Student: The target is a putative restriction endonuclease domain-containing protein from Moraxella, possibly just one domain of it.

Its sequence: MNCDVDNKMTTQEFLAMLQNSDKDKRTELINGQMVQIAPMKPRQAKLIVNCANLITTHLYNQKSSCFCFTKMICKIDEHNCPQPDILVVCNDSVHGELLAHPTVVGEIFSSNRSNDMKKLARYKKCPSIFEILMIEQNKMQITLHKKTKWGNGRMRLIMQASVFI

The starting design, a 75-residue minibinder: MIKLEKFERAFKKAYDSLEDKNSILSDIAFEIARELYEVYGGKSAKLQIFREDDDDDPGWDILRITITDDDDDDD

Modelled complex:
């Protein structure tokens, strides 16, 4: 047993809790803390289905070995098992039915900005994740994060455009 | 529609400035944006591209789309 200095729940402990509970399929582990997932709203549900359909169609057309899942717990490290709205995994080894090493994650958020930022930070530190889709319902804002080959330590505005639709 | 064509051109221009090889979301980014626009609606879109780096992490290109209902310049 590894003693956590900051009282973080481990992935192993979290999974054991879920096994004993059976009722908490709407809970995720973020930075060692159990977080309850808010009930899904109709717009959110429609968007998840539409995005998953687009991703799945693309993967099929590319003859990819990757699969798109929705609302599945995925292990990203020993203190983080998120349940993202959209999840792409490119290995098919699912022994014990736990997904790991996601390539793409997508989240549709409505209210908890602090938790949103914590999840985004965790996703960006996960070596297997190369793309992150974030949708903030309250702002009607969509953000696509794509990992690059380089880091140089600063955020810069590269381009801005406005269109009237 | 003419309005959707203008959105597509602006989005494509922004998208082309990304390093987008072998990426799932970037390859279908326009289709994703269209679905989001149809779900949320709106009269205008603001497209932004950032490059974000962290000393401890690889760099990230960020494409941000903000959809509004009015013509005013609200950020």
């Amino acid at each position: 047993m590894n003693c956590d200095v900051d009282n973080k729940m481990t992935t192993q402990e979290f999974l054991a809790m879920l096994q004993n509970s059976d009722k908490d399929k709407r809970t995720e582990l973020i930075n060692g803390q159990m977080v309850q997932i808010a009930p899904m709203k109709p717009r959110q549900a429609k968007l998840i289905v539409n995005c998953a359909n687009l991703i799945t169609t693309h993967l099929y057309n590319q003859k990819s070995s990757c699969f798109c899942f929705t609302k599945m717990i995925c292990k990203i490290d020993e203190h983080n098992c998120p349940q993202p709205d959209i999840l792409v995994v490119c290995n098919d080894s699912v022994h014990g039915e736990l997904l790991a090493h996601p390539t793409v994650v997508g989240e549709i958020f409505s209210s908890n900005r602090s938790n949103d930022m914590k999840k985004l930070a965790r996703y960006k530190k996960c070596p297997s994740i190369f793309e992150i889709l974030m949708i903030e319902q309250n702002k009607m804002q969509i953000t696509l994060h794509k990992k690059t080959k380089w880091g140089n330590g600063r955020m810069r505005l590269i381009m801005q455009a406005s269109v009237f639709i | 529609m003419i309005k959707l064509e203008k959105f597509e051109r602006a989005f494509k221009k922004a998208y082309d400035s990304l390093e987008d090889k072998n990426s799932i979301l970037s390859d279908i980014a326009f289709e994703i944006a269209r679905e989001l626009y149809e779900v949320y609606g709106g009269k205008s879109a603001k497209l932004q591209i950032f490059r974000e780096d962290d000393d401890d992490d690889p760099g990230w290109d960020i494409l941000r789309i903000t959809i509004t209902d009015d013509d005013d310049d609200d950020d």

What is the site like?

Tutor: It includes a helical face bearing target Leu54, Ile55 and His58, and target strands around Leu144 and Val163, which pair with the binder's two strands. All structures and outcomes here come from computer prediction, so real binding may differ.

Student: What does the binder substitution Glu35→Leu do?

Tutor: The mutant ranks about level with the start and is not kept. In the second helix, leucine gives up glutamate's hydrogen bond to target Asn50, still touches that residue and adds Leu54. The nonpolar contact may offset the lost bond.

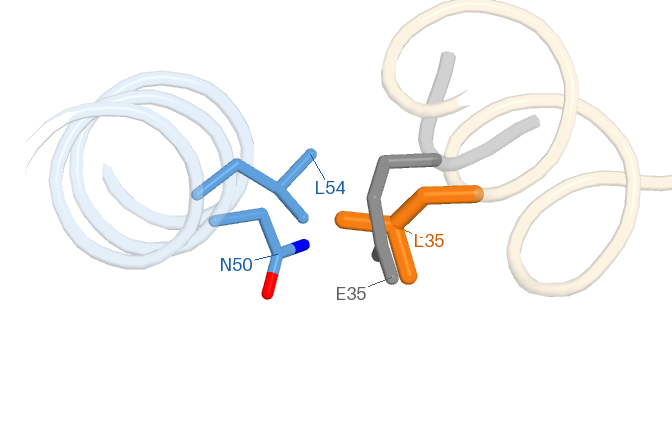
Glu35→Leu beside target Asn50 and Leu54, with the old side chain gray, the new one orange and target residues blue. Throughout, dashed lines are the polar contacts of just the one model drawn; a bond that most other predictions lack is treated as absent in the text.

Student: And Leu25→Glu?

Tutor: It is predicted to bind more weakly. This loop leucine nestles against target Ile55, Val104 and Leu133, and its backbone bonds to Glu131. Glutamate loses all that and forms a salt bridge with target Lys146, apparently poor compensation for leaving a hydrophobic patch.

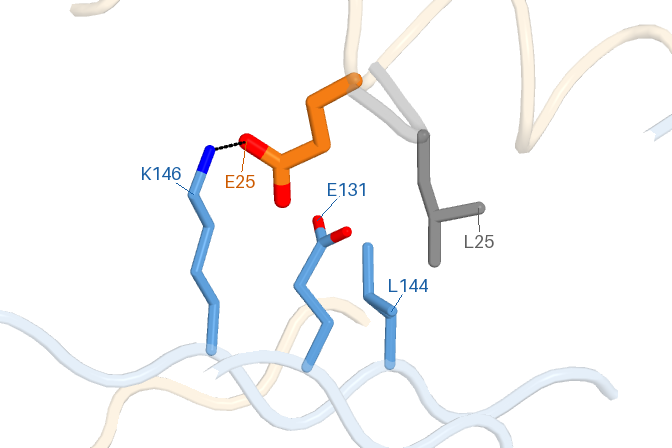
Leu25→Glu near target Glu131, Leu144 and Lys146, with the old binder laid onto the new pose.

Student: What about Ile67→Phe?

Tutor: That ranks higher and becomes the best design so far. At the end of the second strand, phenylalanine keeps the backbone bond and packing with target Met140 and also reaches Ile165. The larger ring probably covers more nonpolar surface.

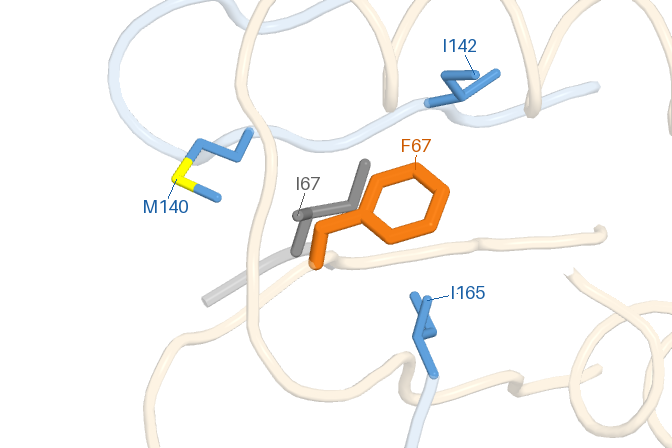
Ile67→Phe with target Met140, Ile142 and Ile165.

Student: How does Asp53→Glu/Asp73→His fare on that background?

Tutor: The ranking hardly moves, so neither is kept. Asp53, ending the first strand, bonds to the backbone of target Asn152 and Gly153 and pairs with Arg156. The longer glutamate holds none of these, suggesting they are dispensable. Binder position 73 makes no lasting contact either way.

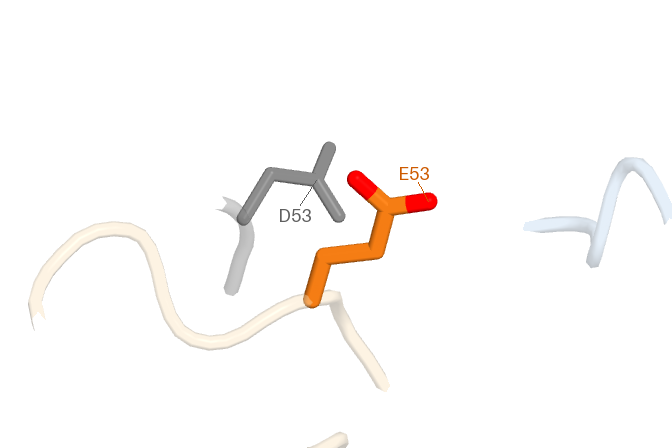
Asp53→Glu, with the old binder laid onto the new pose and no target residue close enough to draw.

Student: And Asp71→Glu?

Tutor: Predicted binding is essentially unchanged, and aspartate stays. This tail residue goes from grazing target Phe164 to resting against it, but an acidic side chain probably gains little from an aromatic neighbor.

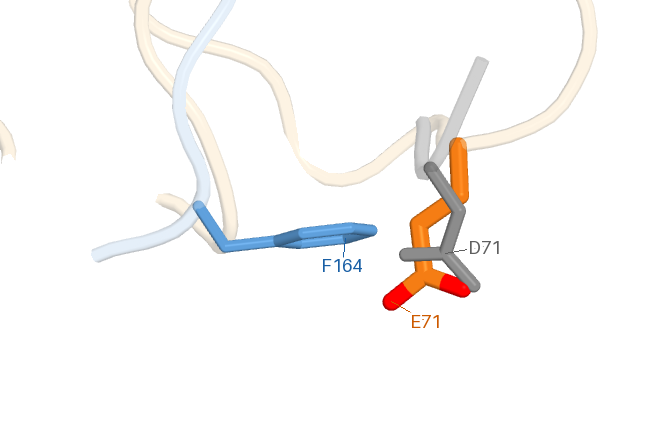
Asp71→Glu beside target Phe164.

Student: What happens with Tyr37→Ala/Gly59→Asn/Trp60→Arg?

Tutor: The mutant ranks lower. Alanine in the second helix nearly loses tyrosine's contact with target Ile165, while the loop asparagine adds contacts with Trp150 and Gly151. On the second strand, tryptophan lies against target Lys124, Ile132, His145, Lys146 and Lys147. Arginine bonds to Lys124's backbone but drops Ile132 and His145 and puts positive charge near Lys147. Repulsion and lost packing are both plausible causes.

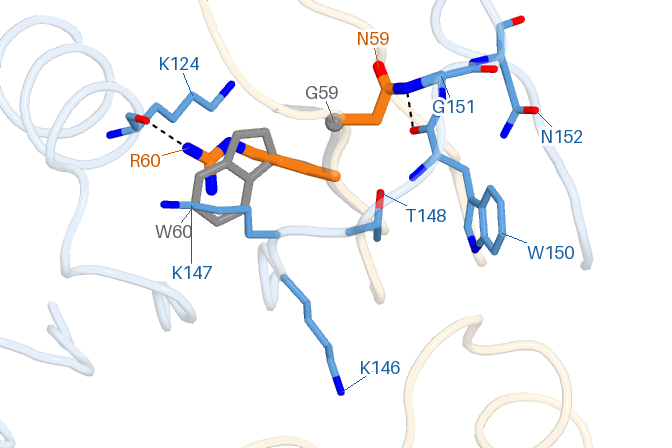
Trp60→Arg and Gly59→Asn among target Lys124, Lys146, Lys147, Thr148 and Trp150.

Student: And Asn22→Phe/Leu63→Ser?

Tutor: Weaker binding is predicted. Loop position 22 only brushes target Lys146 before and after, and strand position 63 keeps its backbone bond to target Leu144. These contacts don't explain the drop, though the binder's first strand loses some packing on target Met155 and Ile158.

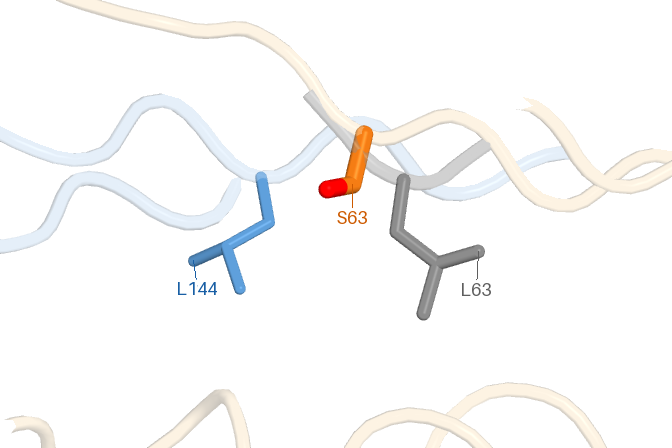
Leu63→Ser beside target Leu144.

Student: What about Glu31→Tyr/Glu52→Tyr?

Tutor: It ties, roughly, with the best design so far and is set aside. The helix tyrosine touches target Leu54, as glutamate does. The strand tyrosine retains target Met155 but forfeits a salt bridge to Lys124, which therefore seems inessential.

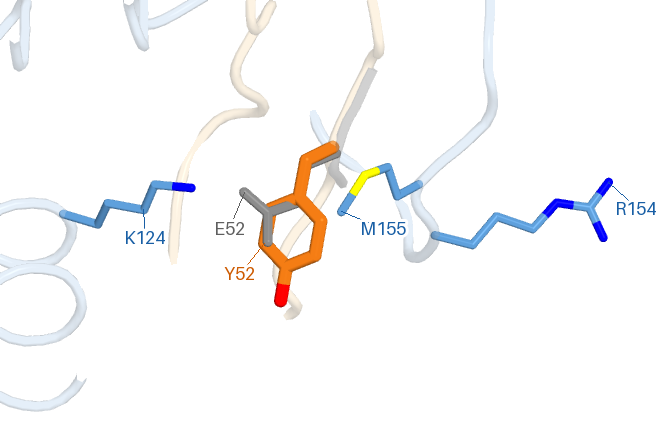
Glu52→Tyr with target Lys124, Arg154 and Met155.

Student: How does Arg51→Val/Trp60→Phe/Asp61→Thr do?

Tutor: This mutant is predicted to bind more tightly, and all three substitutions carry forward. On the first strand, Arg51 sits near the like-charged target Arg156; valine instead packs against Met155 and Leu157, and its backbone partner shifts from Arg156 to Leu157. Phe60 keeps tryptophan's target contacts except Ile132, and Thr61 keeps the backbone bond to target Lys146. Trading repulsion for nonpolar packing may help, but no substitution can be credited separately.

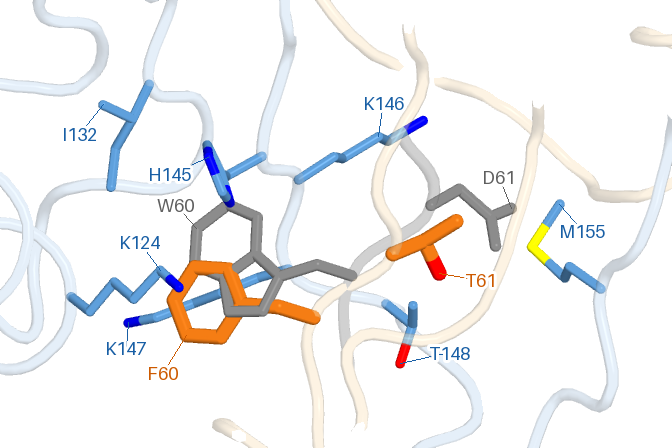
Trp60→Phe and Asp61→Thr near target Lys124, His145, Lys146, Lys147 and Thr148.

Student: And Asp20→Asn/Ser26→Met?

Tutor: The pair ranks lower. Both loop residues gain packing on target Lys146, and methionine adds Leu144 while preserving the backbone bond to Glu131. Those gains don't account for the result, though elsewhere binder Phe11 loses target Leu157 and binder Arg64 loses its bond to target Thr143.

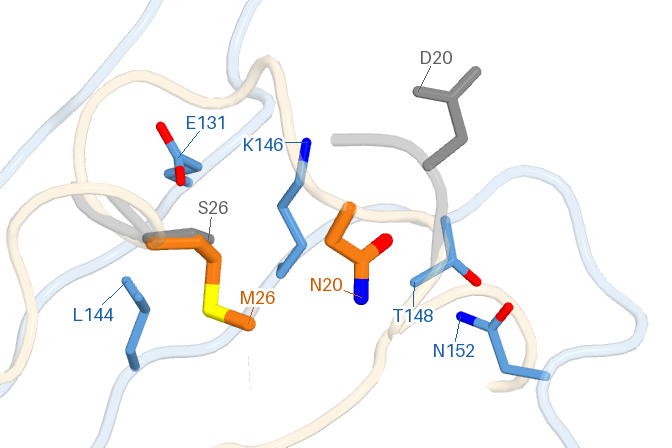
Ser26→Met and Asp20→Asn near target Glu131, Leu144 and Lys146.

Student: What comes of Ile24→Met/Phe60→His/Ile62→Met?

Tutor: Binding is predicted to weaken. Loop Met24 keeps target Leu59 and Val104 and extends to Cys66 and Val88, while strand Met62 adds target Thr143. The more polar His60, however, lets go of target Lys124 and His145, and binder Ser26 loses its backbone bond to target Glu131. These losses may outweigh the methionines' extra reach.

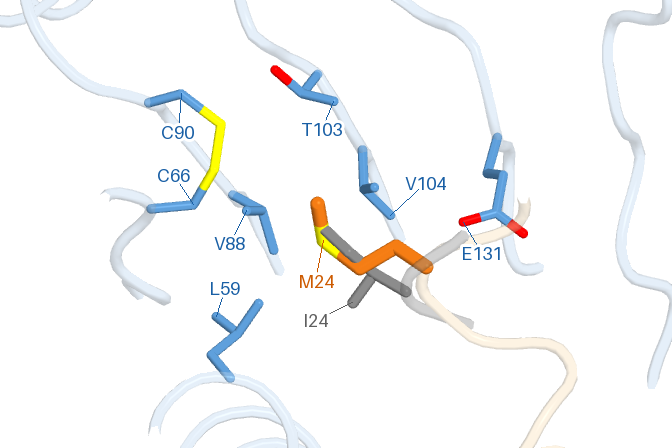
Ile24→Met among target Leu59, Cys66, Val88, Val104 and Glu131.

Student: And Leu36→Ile/Tyr40→Thr/Phe60→Val?

Tutor: This ranks below the best design so far. In the second helix, Ile36 keeps target Ile135 but swaps Gln137, Met140 and Gln141 for Leu47 and Ile142, and Thr40 loses tyrosine's hydrogen bond to target Gln137. Of phenylalanine's target partners, Val60 retains only His145. Position 60 may need a large, nonpolar ring, though it never changes alone.

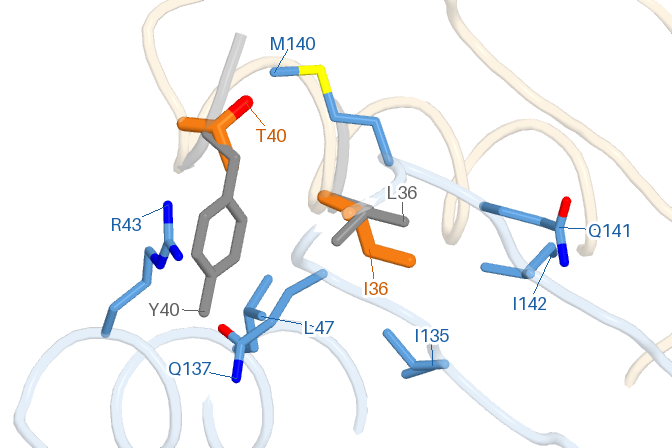
Leu36→Ile and Tyr40→Thr near target Arg43, Leu47, Ile135, Gln137 and Met140.

Student: What about Phe11→Lys/Leu63→Thr/Asp75→Asn?

Tutor: It is predicted to bind much more weakly. Phe11, in the first helix, lies on target Leu157 and Met159, and lysine abandons both. Thr63 keeps the backbone bond to target Leu144 but loses the packing there. The binder's terminal residue stays free, while its Met1 leaves the target. Making two hydrophobic contact residues polar is the likely cost.

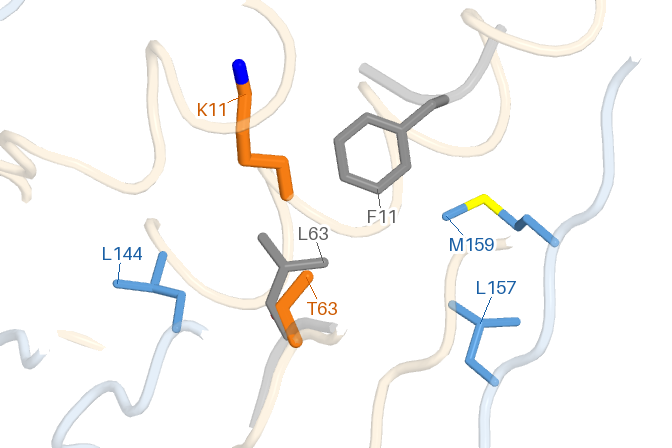
Leu63→Thr and Phe11→Lys with target Leu144, Leu157 and Met159.

Student: And Glu35→Gly/Asp55→Ser?

Tutor: The mutant ranks higher, making it the best design so far. Glycine gives up glutamate's contacts with target Asn50 and Leu54, and loop position 55 has no stable contact in either form. Nearby, binder Val39 gains target Leu47, and binder Tyr40 bonds to the backbone of target Gln137 instead of its side chain. The helix may settle differently, but the contacts give no clear explanation.

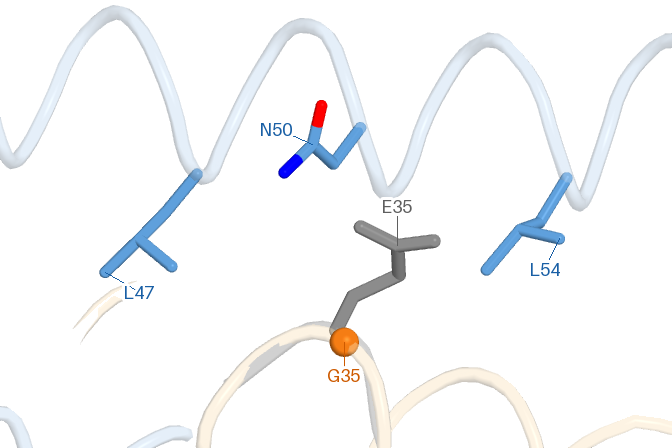
Glu35→Gly near target Leu47, Asn50 and Leu54.

Student: How about Lys6→Glu/Ala10→Leu/Glu19→Pro?

Tutor: The prediction is weaker binding. In the first helix, Glu6 gains target Ala161 and Leu10 sits more fully on Met159. In the following loop, proline touches target Thr148 but loses glutamate's salt bridge to Lys146 and its contact with Met155. The binder's N-terminus also loses contacts with target Ser162 and Val163. Either loss could matter.

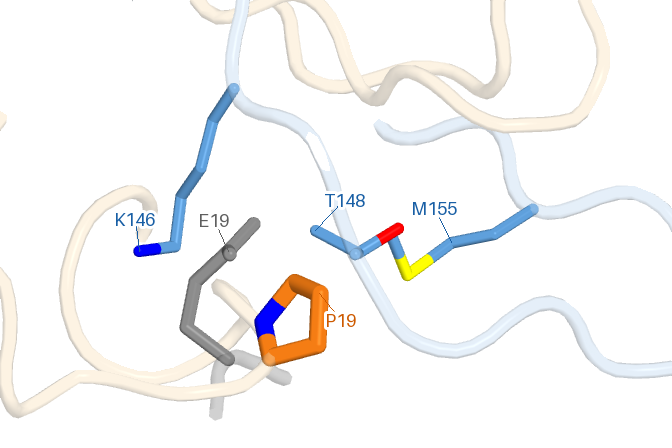
Glu19→Pro with target Lys146, Thr148 and Met155.

Student: And Gln48→Val?

Tutor: It ranks about the same and is not adopted. On the first strand, glutamine hydrogen-bonds to target Gln160, whereas valine merely skims Met159 and Gln160. That side-chain bond seems to contribute little.

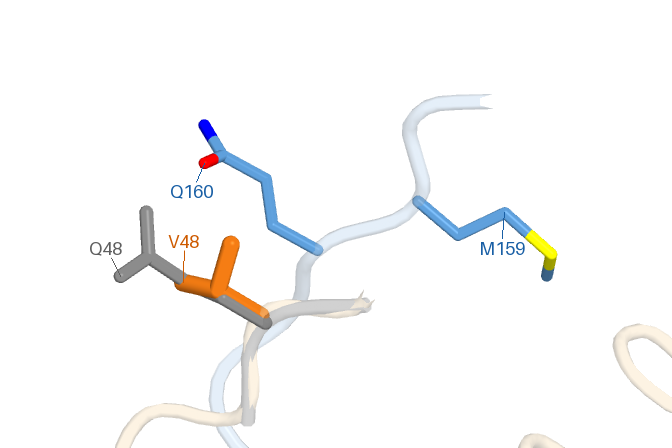
Gln48→Val beside target Met159 and Gln160.

Student: What does Lys12→Gln/Leu18→Met/Arg34→Leu give?

Tutor: A far lower ranking. Helix positions 12 and 34 have no steady hold on the target before or after. Leu18, in the first helix, rests on target Met155 and Leu157, but methionine meets Lys146 instead, and the binder's N-terminus loses contacts with target residues 162 to 164. Both hydrophobic packing and strand pairing may suffer, though the responsible substitution is uncertain.

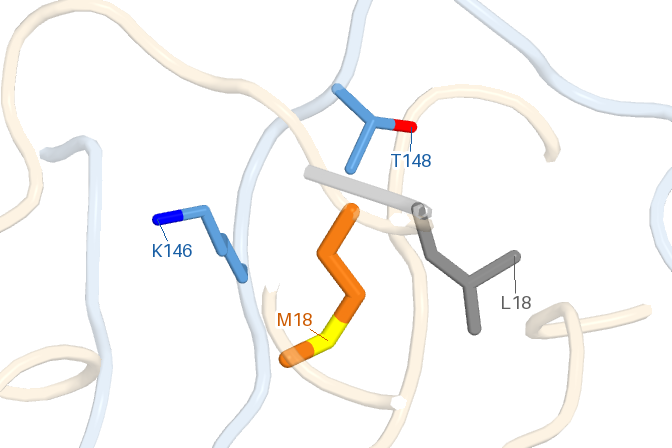
Leu18→Met near target Lys146 and Thr148, with the old binder laid onto the new pose.

Student: And Tyr40→Asn?

Tutor: Predicted binding barely changes, so tyrosine stays. Asparagine loses target Gln137 but keeps Met140 and hydrogen-bonds to Arg43. One polar contact seems to replace another, so this helix position need not be aromatic.

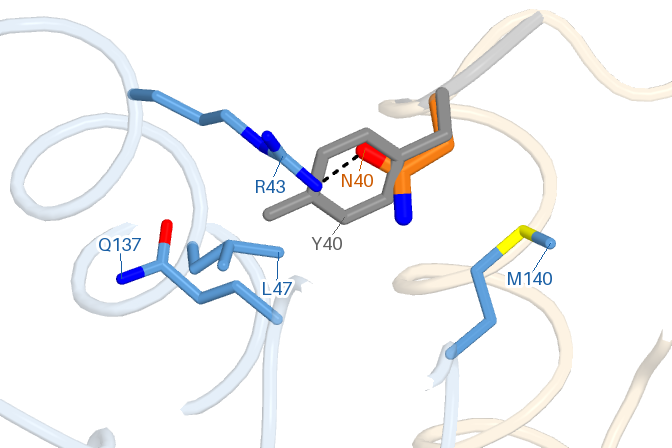
Tyr40→Asn with target Arg43, Leu47, Gln137 and Met140.

Student: Which design is best overall?

Tutor: The one carrying Glu35→Gly/Arg51→Val/Asp55→Ser/Trp60→Phe/Asp61→Thr/Ile67→Phe. It ranks far higher than the start, with a confidently predicted interface.

Its sequence: MIKLEKFERAFKKAYDSLEDKNSILSDIAFEIARGLYEVYGGKSAKLQIFVEDDSDDPGFTILRITFTDDDDDDD

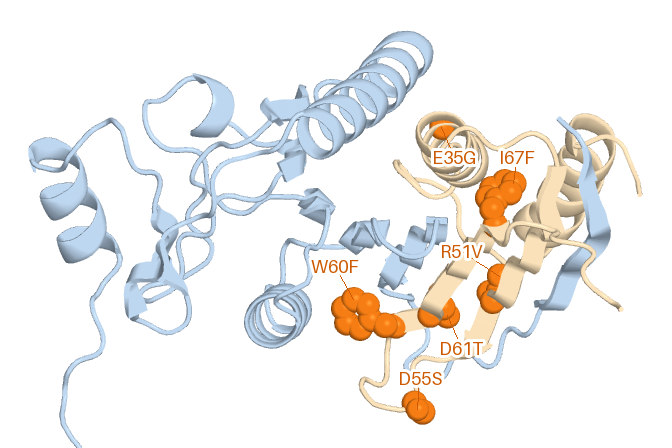
The final complex, with the target pale blue, the binder pale orange and side chains that differ from the start as orange spheres.

Student: So what does this target want from a binder?

Tutor: The predictions favor backbone pairing along both of the target's exposed strands, supported by hydrophobic side chains. The clearest evidence, from single substitutions, favors leucine at binder position 25, against target Ile55, Val104 and Leu133, and phenylalanine at 67, on the strand paired with target Met140.

Combined substitutions point less firmly to nonpolar Phe11, Leu18 and Val51 around target Leu157, Leu63 against target Leu144, and Phe60 beside target His145 and its neighboring lysines. Binder Glu19 may usefully complement target Lys146. Binder positions 35, 40, 48 and 71 tolerate the single changes tried.

The predictions argue against charged or small polar residues at the hydrophobic anchors and, tentatively, against positive charge near target Lys147 or Arg156. Extra contacts are not expected to tighten binding reliably, especially when existing packing is lost.